Researcher: The target is a Myb/SANT-like domain-containing protein from Solanum, with this sequence: MEIQKSSMQPAKRSRRSTPSTQRTWTPTEESTLINGLKELCVNGWRADNGTFRPGYLMELEHYLRERHPESGLKSEPHVNSKLKFWKRSYASLSLLKGRNGLGFQYSDGTIIIDDPKEWDKFLKDEPGASNMNTKKWPLFADWEEIFGKDRQLENMQKGH

The starting nanobody, numbered sequentially along its chain, is: QLQLVESGGGLVQAGGSLRLSCTASGFKVLMGWFRQGPGKEREFVASIRWITGGTNYADSVKGRFTISRDNAKNTLYLQMNSLKSEDTAVYYCAATTQYTDELRLSEEDADYWGKGTRVTVSS

The predicted pose of the binder on its target:
């Protein structure tokens, strides 16, 4: 806890990074980002360890700007933040996919819970996966194509 | 290392059309075409940002020339329509692997060059 004293209002700690600076992506913008990532993959931007060359976030910003000129999407914070979220989601869904049928069902980006006790046990190990059963994940196959060779994500999964 | 191989040059009548090709496998940020006419300095014609598809054209060719690329074939194209005698030149394919925010490939930034293909426009 820290009461940040400002010259105006002590309670203005709401001025730290707030959700109002978050940007919601449209499905079309997400599809464009997926396509940009795939273009990077086939055009030499991915290193042998599955990560991307320096500058790839800015290249994705250019890719988005060419196709969505009024979006205002920037490599920082928008693209970087979105990719971090996608990578985390992919890692969690990959673990769920590997445990398919052990108290829950994973199929085509949909999670159905058969045994709430097994789901709770999974969430104890993967707290970031809470609420993933409340929506569909249609981009998982795309994420697998893009992120499936990333050794940093692979090592994080093995550490479970 | 990129190797750039142009083809498609030749003799064409004024008002005619010609398509140049350049093959280039591997990592690249921008590709483009330059030309050098008799007694002239080499000049920019058109460029394309490989990943995004964004283009830039010299004013002298806008509306007549179209740059494009086929990613699956690793091939850059220049479609030249409504050709004029002043379009007579050796056309060079060029590329850069240096990161840039620009759509226009500068001659200074072009790291890789083809050997050129000659285009002659007769009246």
């Amino acid at each position: 806890m820290e009461i940040q004293k400002s010259s105006m209002q002590p309670a203005k700690r709401s001025r730290r990074s707030t959700p109002s600076t978050q940007r919601t992506w449209t499905p079309t913008e997400e599809s464009t980002l997926i396509n940009g990532l795939k273009e990077l993959c086939v055009n030499g931007w991915r290193a042998d360890n599955g990560t991307f060359r320096p500058g790839y976030l800015m290249e994705l910003e250019h890719y988005l700007r060419e196709r969505h000129p009024e979006s205002g999407l920037k490599s920082e914070p928008h693209v970087n933040s979105k990719l971090k979220f996608w990578k985390r989601s992919y890692a969690s869904l990959s673990l769920l996919k590997g445990r398919n049928g052990l108290g829950f069902q994973y199929s085509d980006g949909t999670i159905i819970i058969d045994d709430p006790k097994e789901w709770d046990k999974f969430l104890k190990d993967e707290p970031g996966a809470s609420n993933m059963n409340t929506k569909k994940w249609p981009l998982f196959a795309d994420w697998e194509e893009i992120f499936g060779k990333d050794r940093q994500l692979e090592n994080m999964q093995k550490g479970h | 290392q990129l190797q750039l191989v142009e083809s498609g040059g030749g003799l064409v009548q004024a008002g005619g059309s010609l398509r140049l090709s350049c093959t280039a496998s591997g990592f690249k940020v921008l590709m483009g075409w330059f030309r050098q006419g008799p007694g002239k300095e080499r000049e920019f014609v058109a460029s394309i940002r490989w990943i995004t598809g964004g283009t830039n054209y010299a004013d002298s060719v806008k509306g007549r020339f179209t740059i494009s690329r086929d990613n699956a074939k690793n091939t850059l194209y220049l479609q030249m329509n409504s050709l004029k005698s002043e379009d007579t030149a050796v056309y060079y394919c060029a590329a850069t692997t240096q990161y840039t925010d620009e759509l226009r490939l500068s001659e200074e930034d072009a790291d890789y060059w083809g050997k050129g293909t000659r285009v002659t426009v007769s009246s």

Modeller: All the structures and binding changes here are computed by a model, not measured.

Researcher: What does R49N do, in the binder's CDR2 loop?

Modeller: Predicted binding is much weaker. R49 forms a salt bridge with E59, on a helix of the target. Asparagine is neutral and much shorter, so it probably cannot replace that pairing, and the model finds no reliable placement for the variant. The starting design remains the parent sequence.

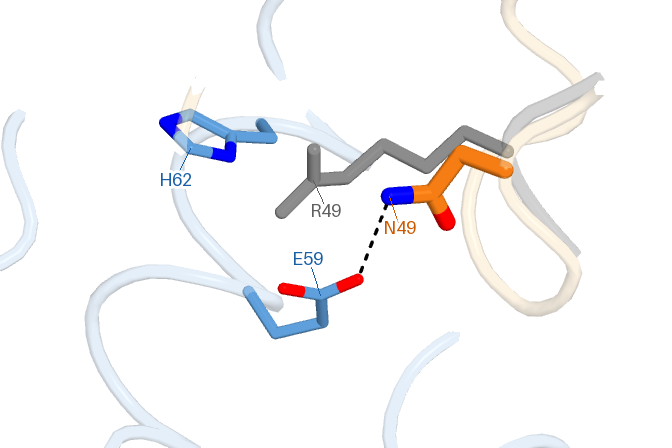
R49N with target residues E59 and H62; in close-ups the old side chain is gray, the new one orange and the target's residues blue. Each close-up shows one of several predicted models, with close polar atoms joined by dashes; only those that persist from model to model count as bonds in the text.

Researcher: And F27N+R49Y, which changes CDR1 as well?

Modeller: Predicted affinity is far lower. In the parent sequence, F27 lies against the target's G44, W45 and R53. The pair removes both that aromatic ring and the charge facing E59. Either loss could matter, but the variant's modelled complex is too uncertain to show what the new residues do.

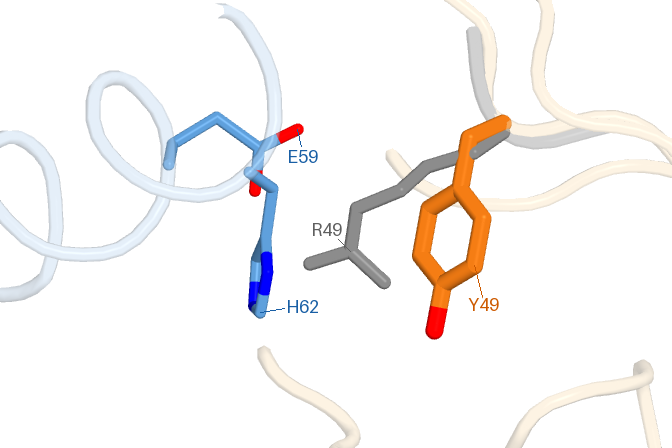
R49Y with target residues E59 and H62, the variant laid onto the parent sequence's pose.

Researcher: What about G54R, further along CDR2?

Modeller: This gives stronger predicted binding. Glycine only grazes the target's E66, whereas arginine rests against it and forms a salt bridge. A long, positive side chain appears to make use of an acidic group that glycine has no means of pairing with. G54R is carried forward in the parent sequence.

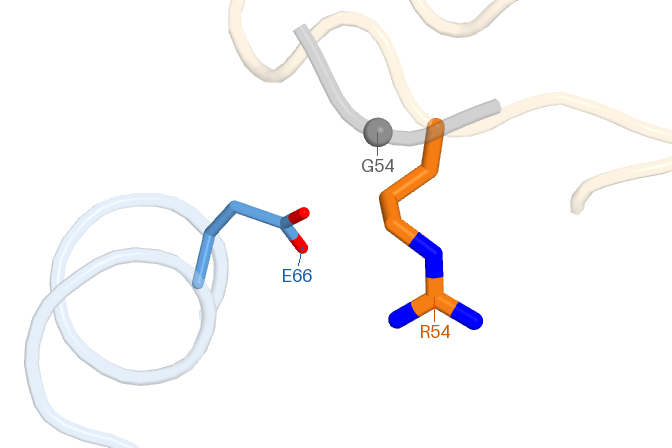
G54R with target residue E66.

Researcher: How does I51M compare with that new parent sequence?

Modeller: Its predicted affinity is lower, so isoleucine stays. I51 sits among the target's E39, L40, N43, W45, E59 and Y63, spanning two helices. Methionine keeps E39, L40 and Y63 and reaches G36, but lets go of N43, W45 and E59. The binder's framework residue N71 also loses its hydrogen bond to E39. The compact, branched isoleucine probably fits this space better than a flexible, unbranched chain.

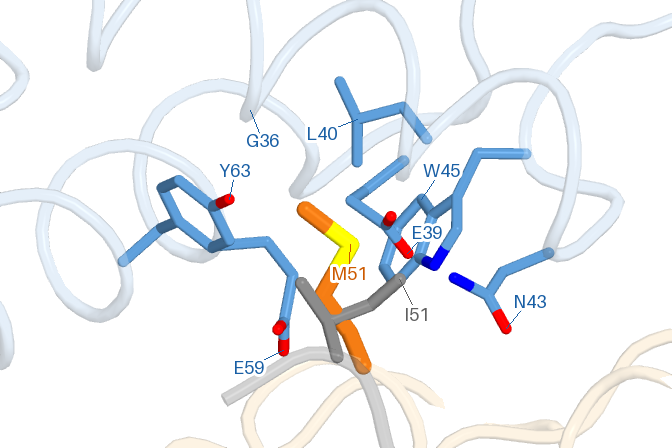
I51M with target residues G36, E39, L40, N43, W45, E59 and Y63.

Researcher: What happens with Y99D, in CDR3?

Modeller: Binding is predicted to be much weaker. The tyrosine contacts the target's W45, G55, M58 and E59, while aspartate merely brushes P54 and G55. Besides giving up that packing, it brings a negative charge to a partly nonpolar patch near E59, which is plausibly unfavorable. The replacement is dropped.

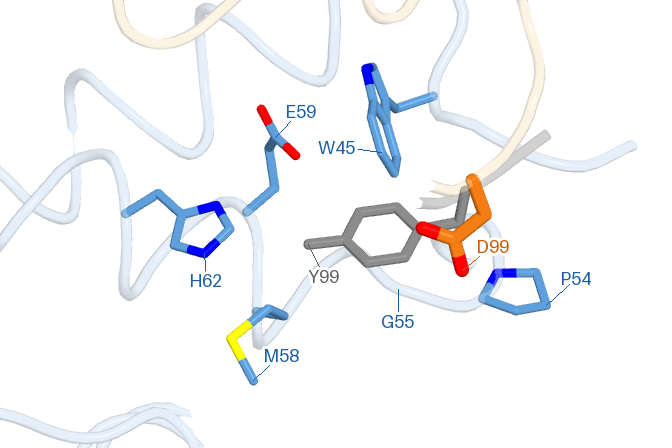
Y99D with target residues W45, P54, G55, M58, E59 and H62.

Researcher: What does a hydrophobic residue do at binder position 49, as in R49L?

Modeller: It leaves predicted affinity far lower. Arginine both lies against the target's E59 and pairs with its charge. Leucine has nothing to offer a carboxylate, which may be why no dependable bound arrangement emerges. R49 stays.

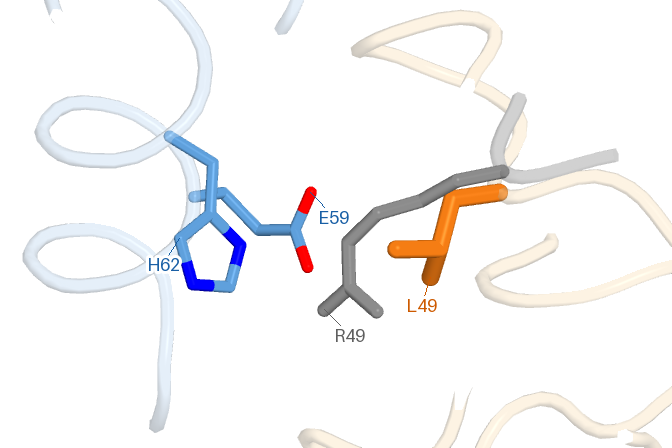
R49L with target residues E59 and H62.

Researcher: How does K28V+I51W fare?

Modeller: Predicted binding is far weaker, and neither replacement is kept. The binder's K28 only skims the target's W45, while I51 is surrounded by target residues. I suspect tryptophan is too bulky for that space, but the replacements come together and the variant cannot be placed with confidence, so this remains an inference.

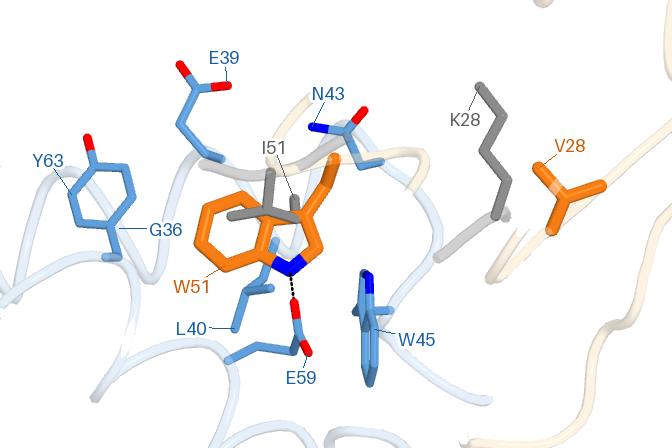
K28V+I51W with target residues G36, E39, L40, N43, W45, E59 and Y63.

Researcher: And tyrosines in both CDR1 and CDR3, F27Y+D101Y?

Modeller: The pair has much lower predicted affinity and is set aside. Y27 meets the target's G44, W45 and R53, just as phenylalanine does. Position 101 trades a hydrogen bond to the target's H62 for contact with M58, and the binder's Y99 loses touch with E59. The visible losses point toward CDR3, although a cost from the added hydroxyl at position 27 cannot be excluded.

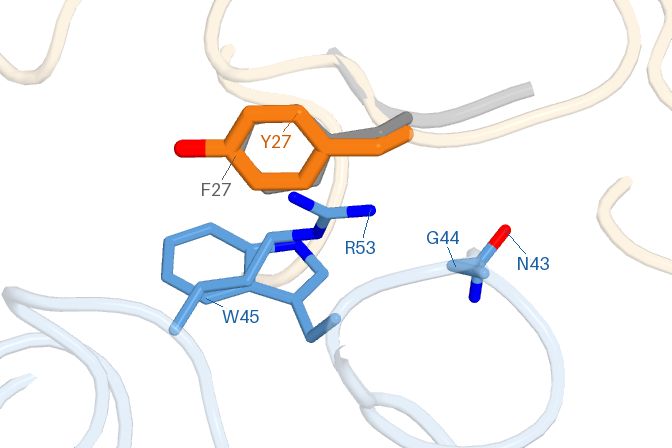
F27Y with target residues N43, G44, W45 and R53.

Researcher: What is the result of F27V+R54W?

Modeller: Much weaker predicted binding. Valine still reaches the target's G44, W45 and R53, and tryptophan still leans on E66, but the salt bridge there is gone. The binder's V29 and Y99 both lose contact with W45, and Y99 with E59 too. Its T52 gains contact with the target's Y63 and a backbone hydrogen bond to R67, apparently too little to compensate. The cost cannot be divided between the replacements, and both are discarded.

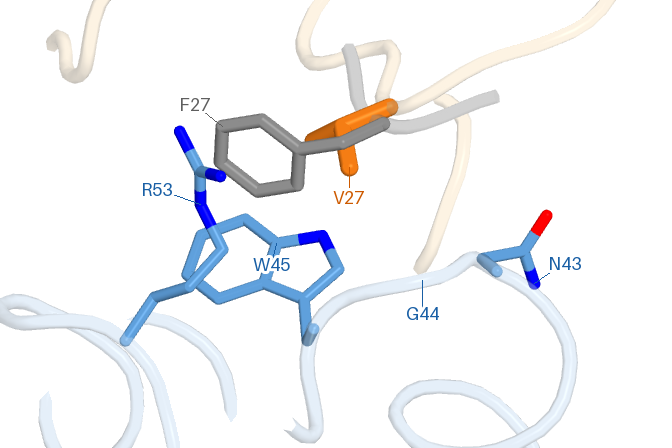
F27V with target residues N43, G44, W45 and R53.

Researcher: Glutamine is polar and fairly long. What does R49Q give?

Modeller: Affinity is predicted to be far lower, so the parent sequence stands. Glutamine can donate hydrogen bonds, but it cannot reproduce arginine's salt bridge to the target's E59, and the model yields no trustworthy complex. Together with the asparagine result, this suggests that polarity alone is not enough here.

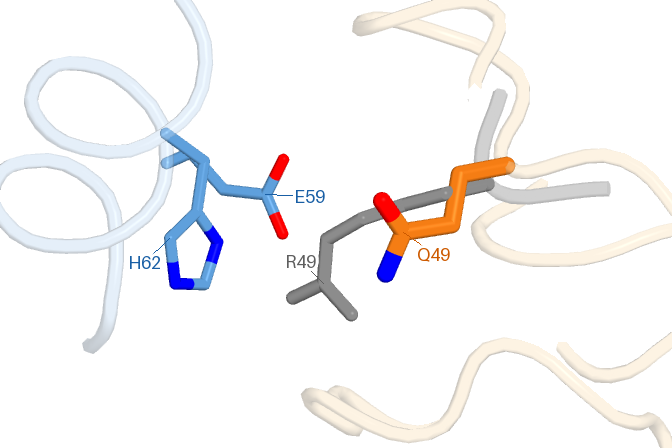
R49Q with target residues E59 and H62.

Researcher: What about K28M+Y99T?

Modeller: Predicted affinity is higher, and both replacements enter the parent sequence. M28, like the lysine, makes only glancing contact with the target's W45. T99 keeps G55 and M58 but gives up W45 and E59. In CDR2, R49 gains contact with the target's H62 and T52 with Y63 and E66, while I51 loses E59 and Y63.

These mixed shifts do not clearly explain the gain, and neither replacement can take the credit alone. They do suggest that position 99 can do without a ring, so aspartate's trouble may lie more in its charge than its size.

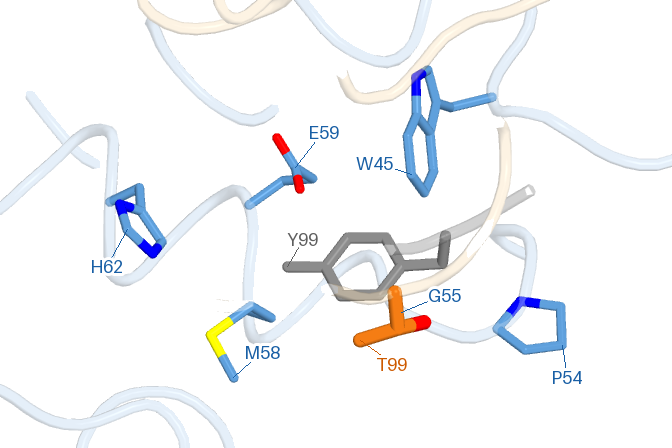
Y99T with target residues W45, P54, G55, M58, E59 and H62.

Researcher: What follows from reversing a charge with R54E?

Modeller: Predicted binding becomes much weaker. Glutamate still touches the target's E66, but two negative charges now sit close together in place of a salt bridge, and the binder's T52 loses its E66 contact. New hydrogen bonds, from E54 to the target's H62 and from N71 to the target's N43, do not make up for it. This supports the idea that R54 helps through its charge, and it is retained.

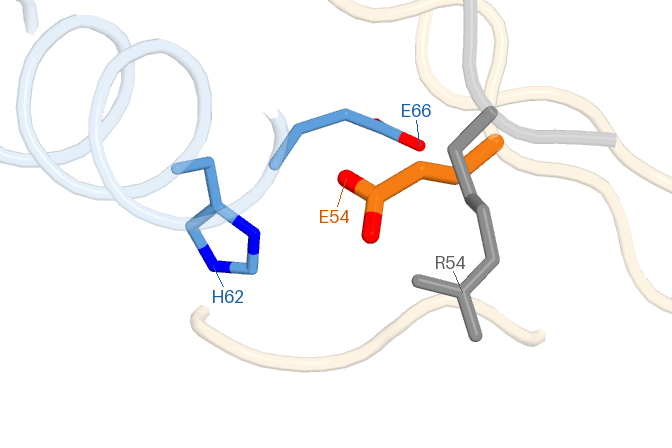
R54E with target residues H62 and E66.

Researcher: And D101L, in CDR3?

Modeller: That variant's predicted affinity is far lower. In the current parent sequence, D101 touches the target's M58, hydrogen bonds with H62, including through the backbone, and forms a salt bridge with R65. Leucine would remove a nearby like-charge pairing with the target's E61, but also the carboxylate's favorable interactions, which seem to matter more. Its own contacts are unknown because the modelled complex is unreliable. D101 stays.

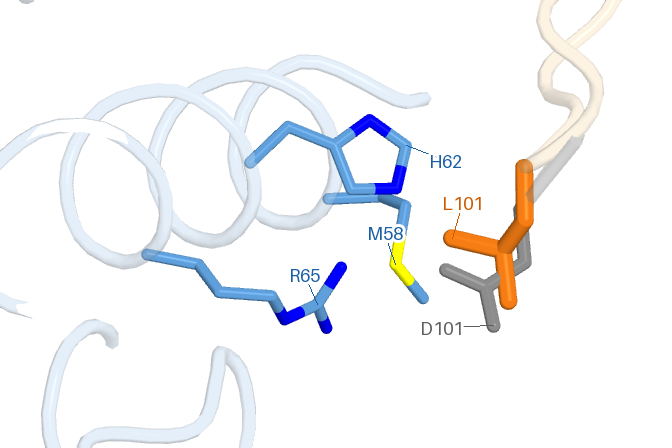
D101L with target residues M58, H62 and R65.

Researcher: How does T52S, in CDR2, turn out?

Modeller: Binding is predicted to be stronger, and T52S joins the parent sequence. Threonine contacts the target's H62, Y63 and E66. Serine keeps only H62 of these but adds a backbone hydrogen bond to R67, and the neighboring I51 regains contact with the target's E59. Removing a methyl group may let the loop settle more comfortably against the helix.

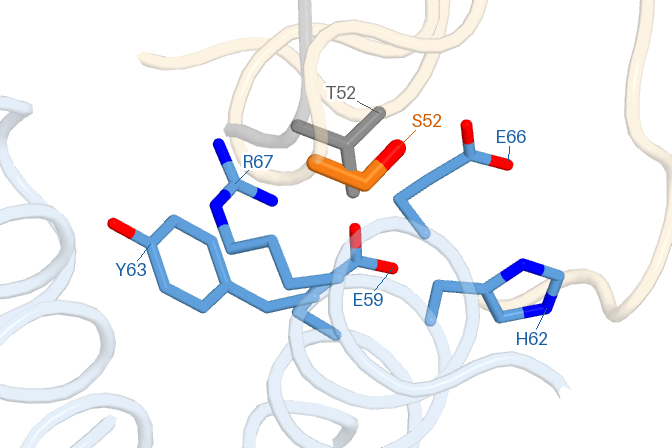
T52S with target residues E59, H62, Y63, E66 and R67.

Researcher: What about exchanging aromatic residues with W50Y?

Modeller: Predicted affinity is lower, so tryptophan is kept. Both residues lie against the target's N43 and hydrogen bond to it. Elsewhere, the binder's S52 gains the target's Y63, R54 gains contact and a hydrogen bond with H62, and I51 loses E59. The larger ring may support the loop better, but the contacts give no clear explanation.

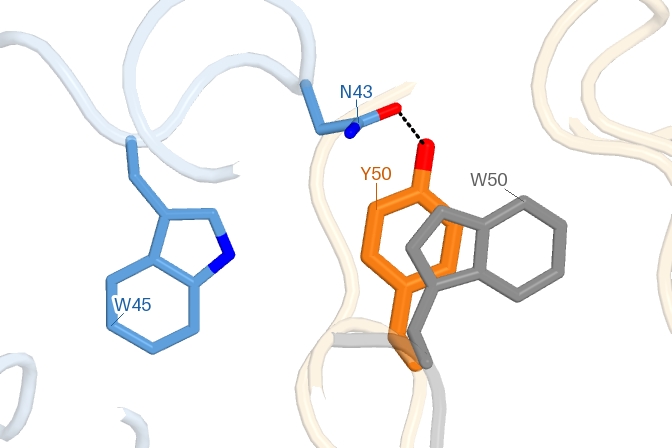
W50Y with target residues N43 and W45.

Researcher: What does R49Y do on its own?

Modeller: It makes predicted binding much weaker and is not kept. Tyrosine preserves the contact with the target's H62 but loses the salt bridge to E59. The effects spread along CDR2: I51 also loses E59, while R54 loses its salt bridge to E66 and ends up near the target's positive R65. The binder's N71 gains a hydrogen bond to N43. R49 may therefore help position the whole loop as well as supply a charge.

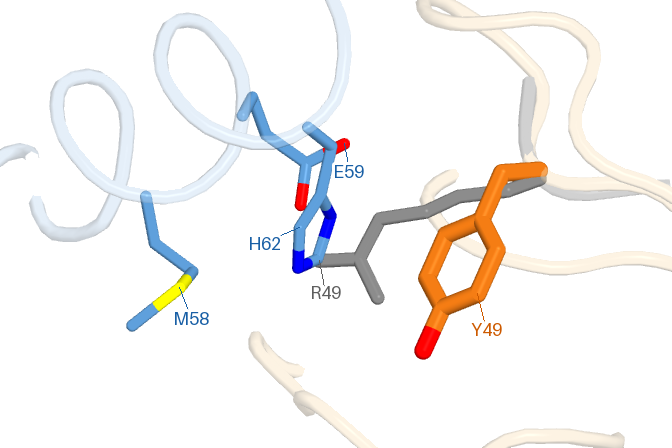
R49Y with target residues M58, E59 and H62.

Researcher: And the combination R49N+S52Y?

Modeller: Predicted affinity is far lower, and the parent sequence is unchanged. There, R49 pairs with the target's E59, S52 makes a backbone hydrogen bond to R67, and both touch H62. The variant has no convincing bound structure to compare. R49N alone is very costly in the starting design and could account for this, so little can be concluded about tyrosine at position 52.

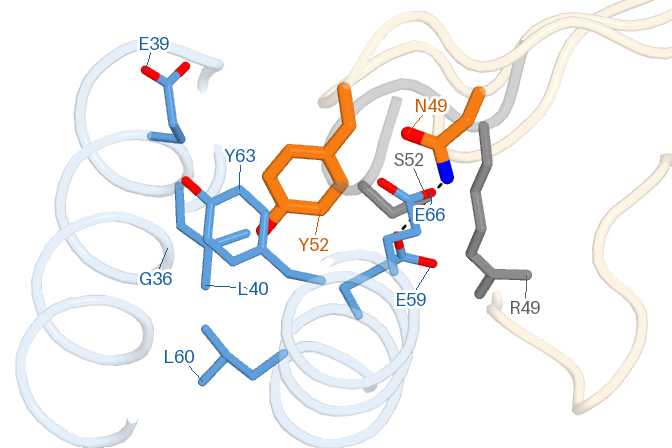
R49N+S52Y with target residues G36, E39, L40, E59, L60, Y63 and E66.

Researcher: Which design is best overall?

Modeller: The one carrying K28M+T52S+G54R+Y99T. Its predicted binding is far stronger than the starting design's, and its interface is modelled with confidence. Its sequence is: QLQLVESGGGLVQAGGSLRLSCTASGFMVLMGWFRQGPGKEREFVASIRWISGRTNYADSVKGRFTISRDNAKNTLYLQMNSLKSEDTAVYYCAATTQTTDELRLSEEDADYWGKGTRVTVSS

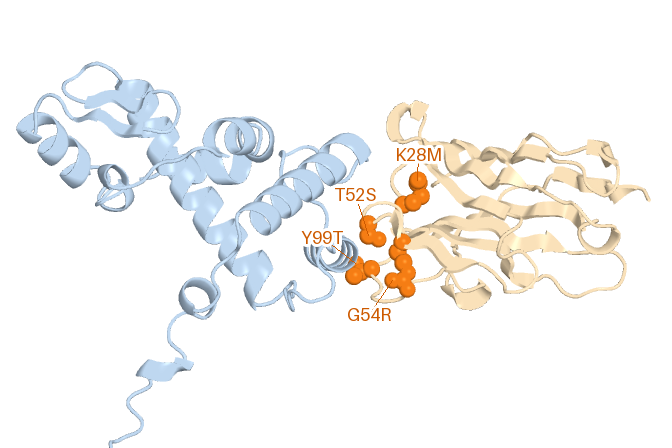
The whole final complex, with the target pale blue, the binder pale orange and the side chains that differ from the start as orange spheres.

Researcher: So what does this target want from a binder?

Modeller: The predictions favor charges that complement one target helix: binder R49 facing E59, R54 facing E66, and D101 facing H62 and R65. Every variant that replaces one of these has much weaker predicted binding.

Around them, the predictions favor well-fitted packing. That means branched, hydrophobic I51 between the target's helices, W50 against N43, and F27 with V29 at the loop bearing W45, though position 27 is never changed alone. The binder's polar N71 adds a hydrogen bond to E39. Small hydroxyl-bearing residues suit binder positions 52 and 99, with the caveat that T99 is only seen together with M28.

The things to avoid, on these predictions, are neutral residues at 49, acidic ones at 54 or 99, hydrophobic ones at 101, and longer or bulkier side chains at 51. Extra contacts elsewhere do not offset a lost salt bridge in any of these modelled variants.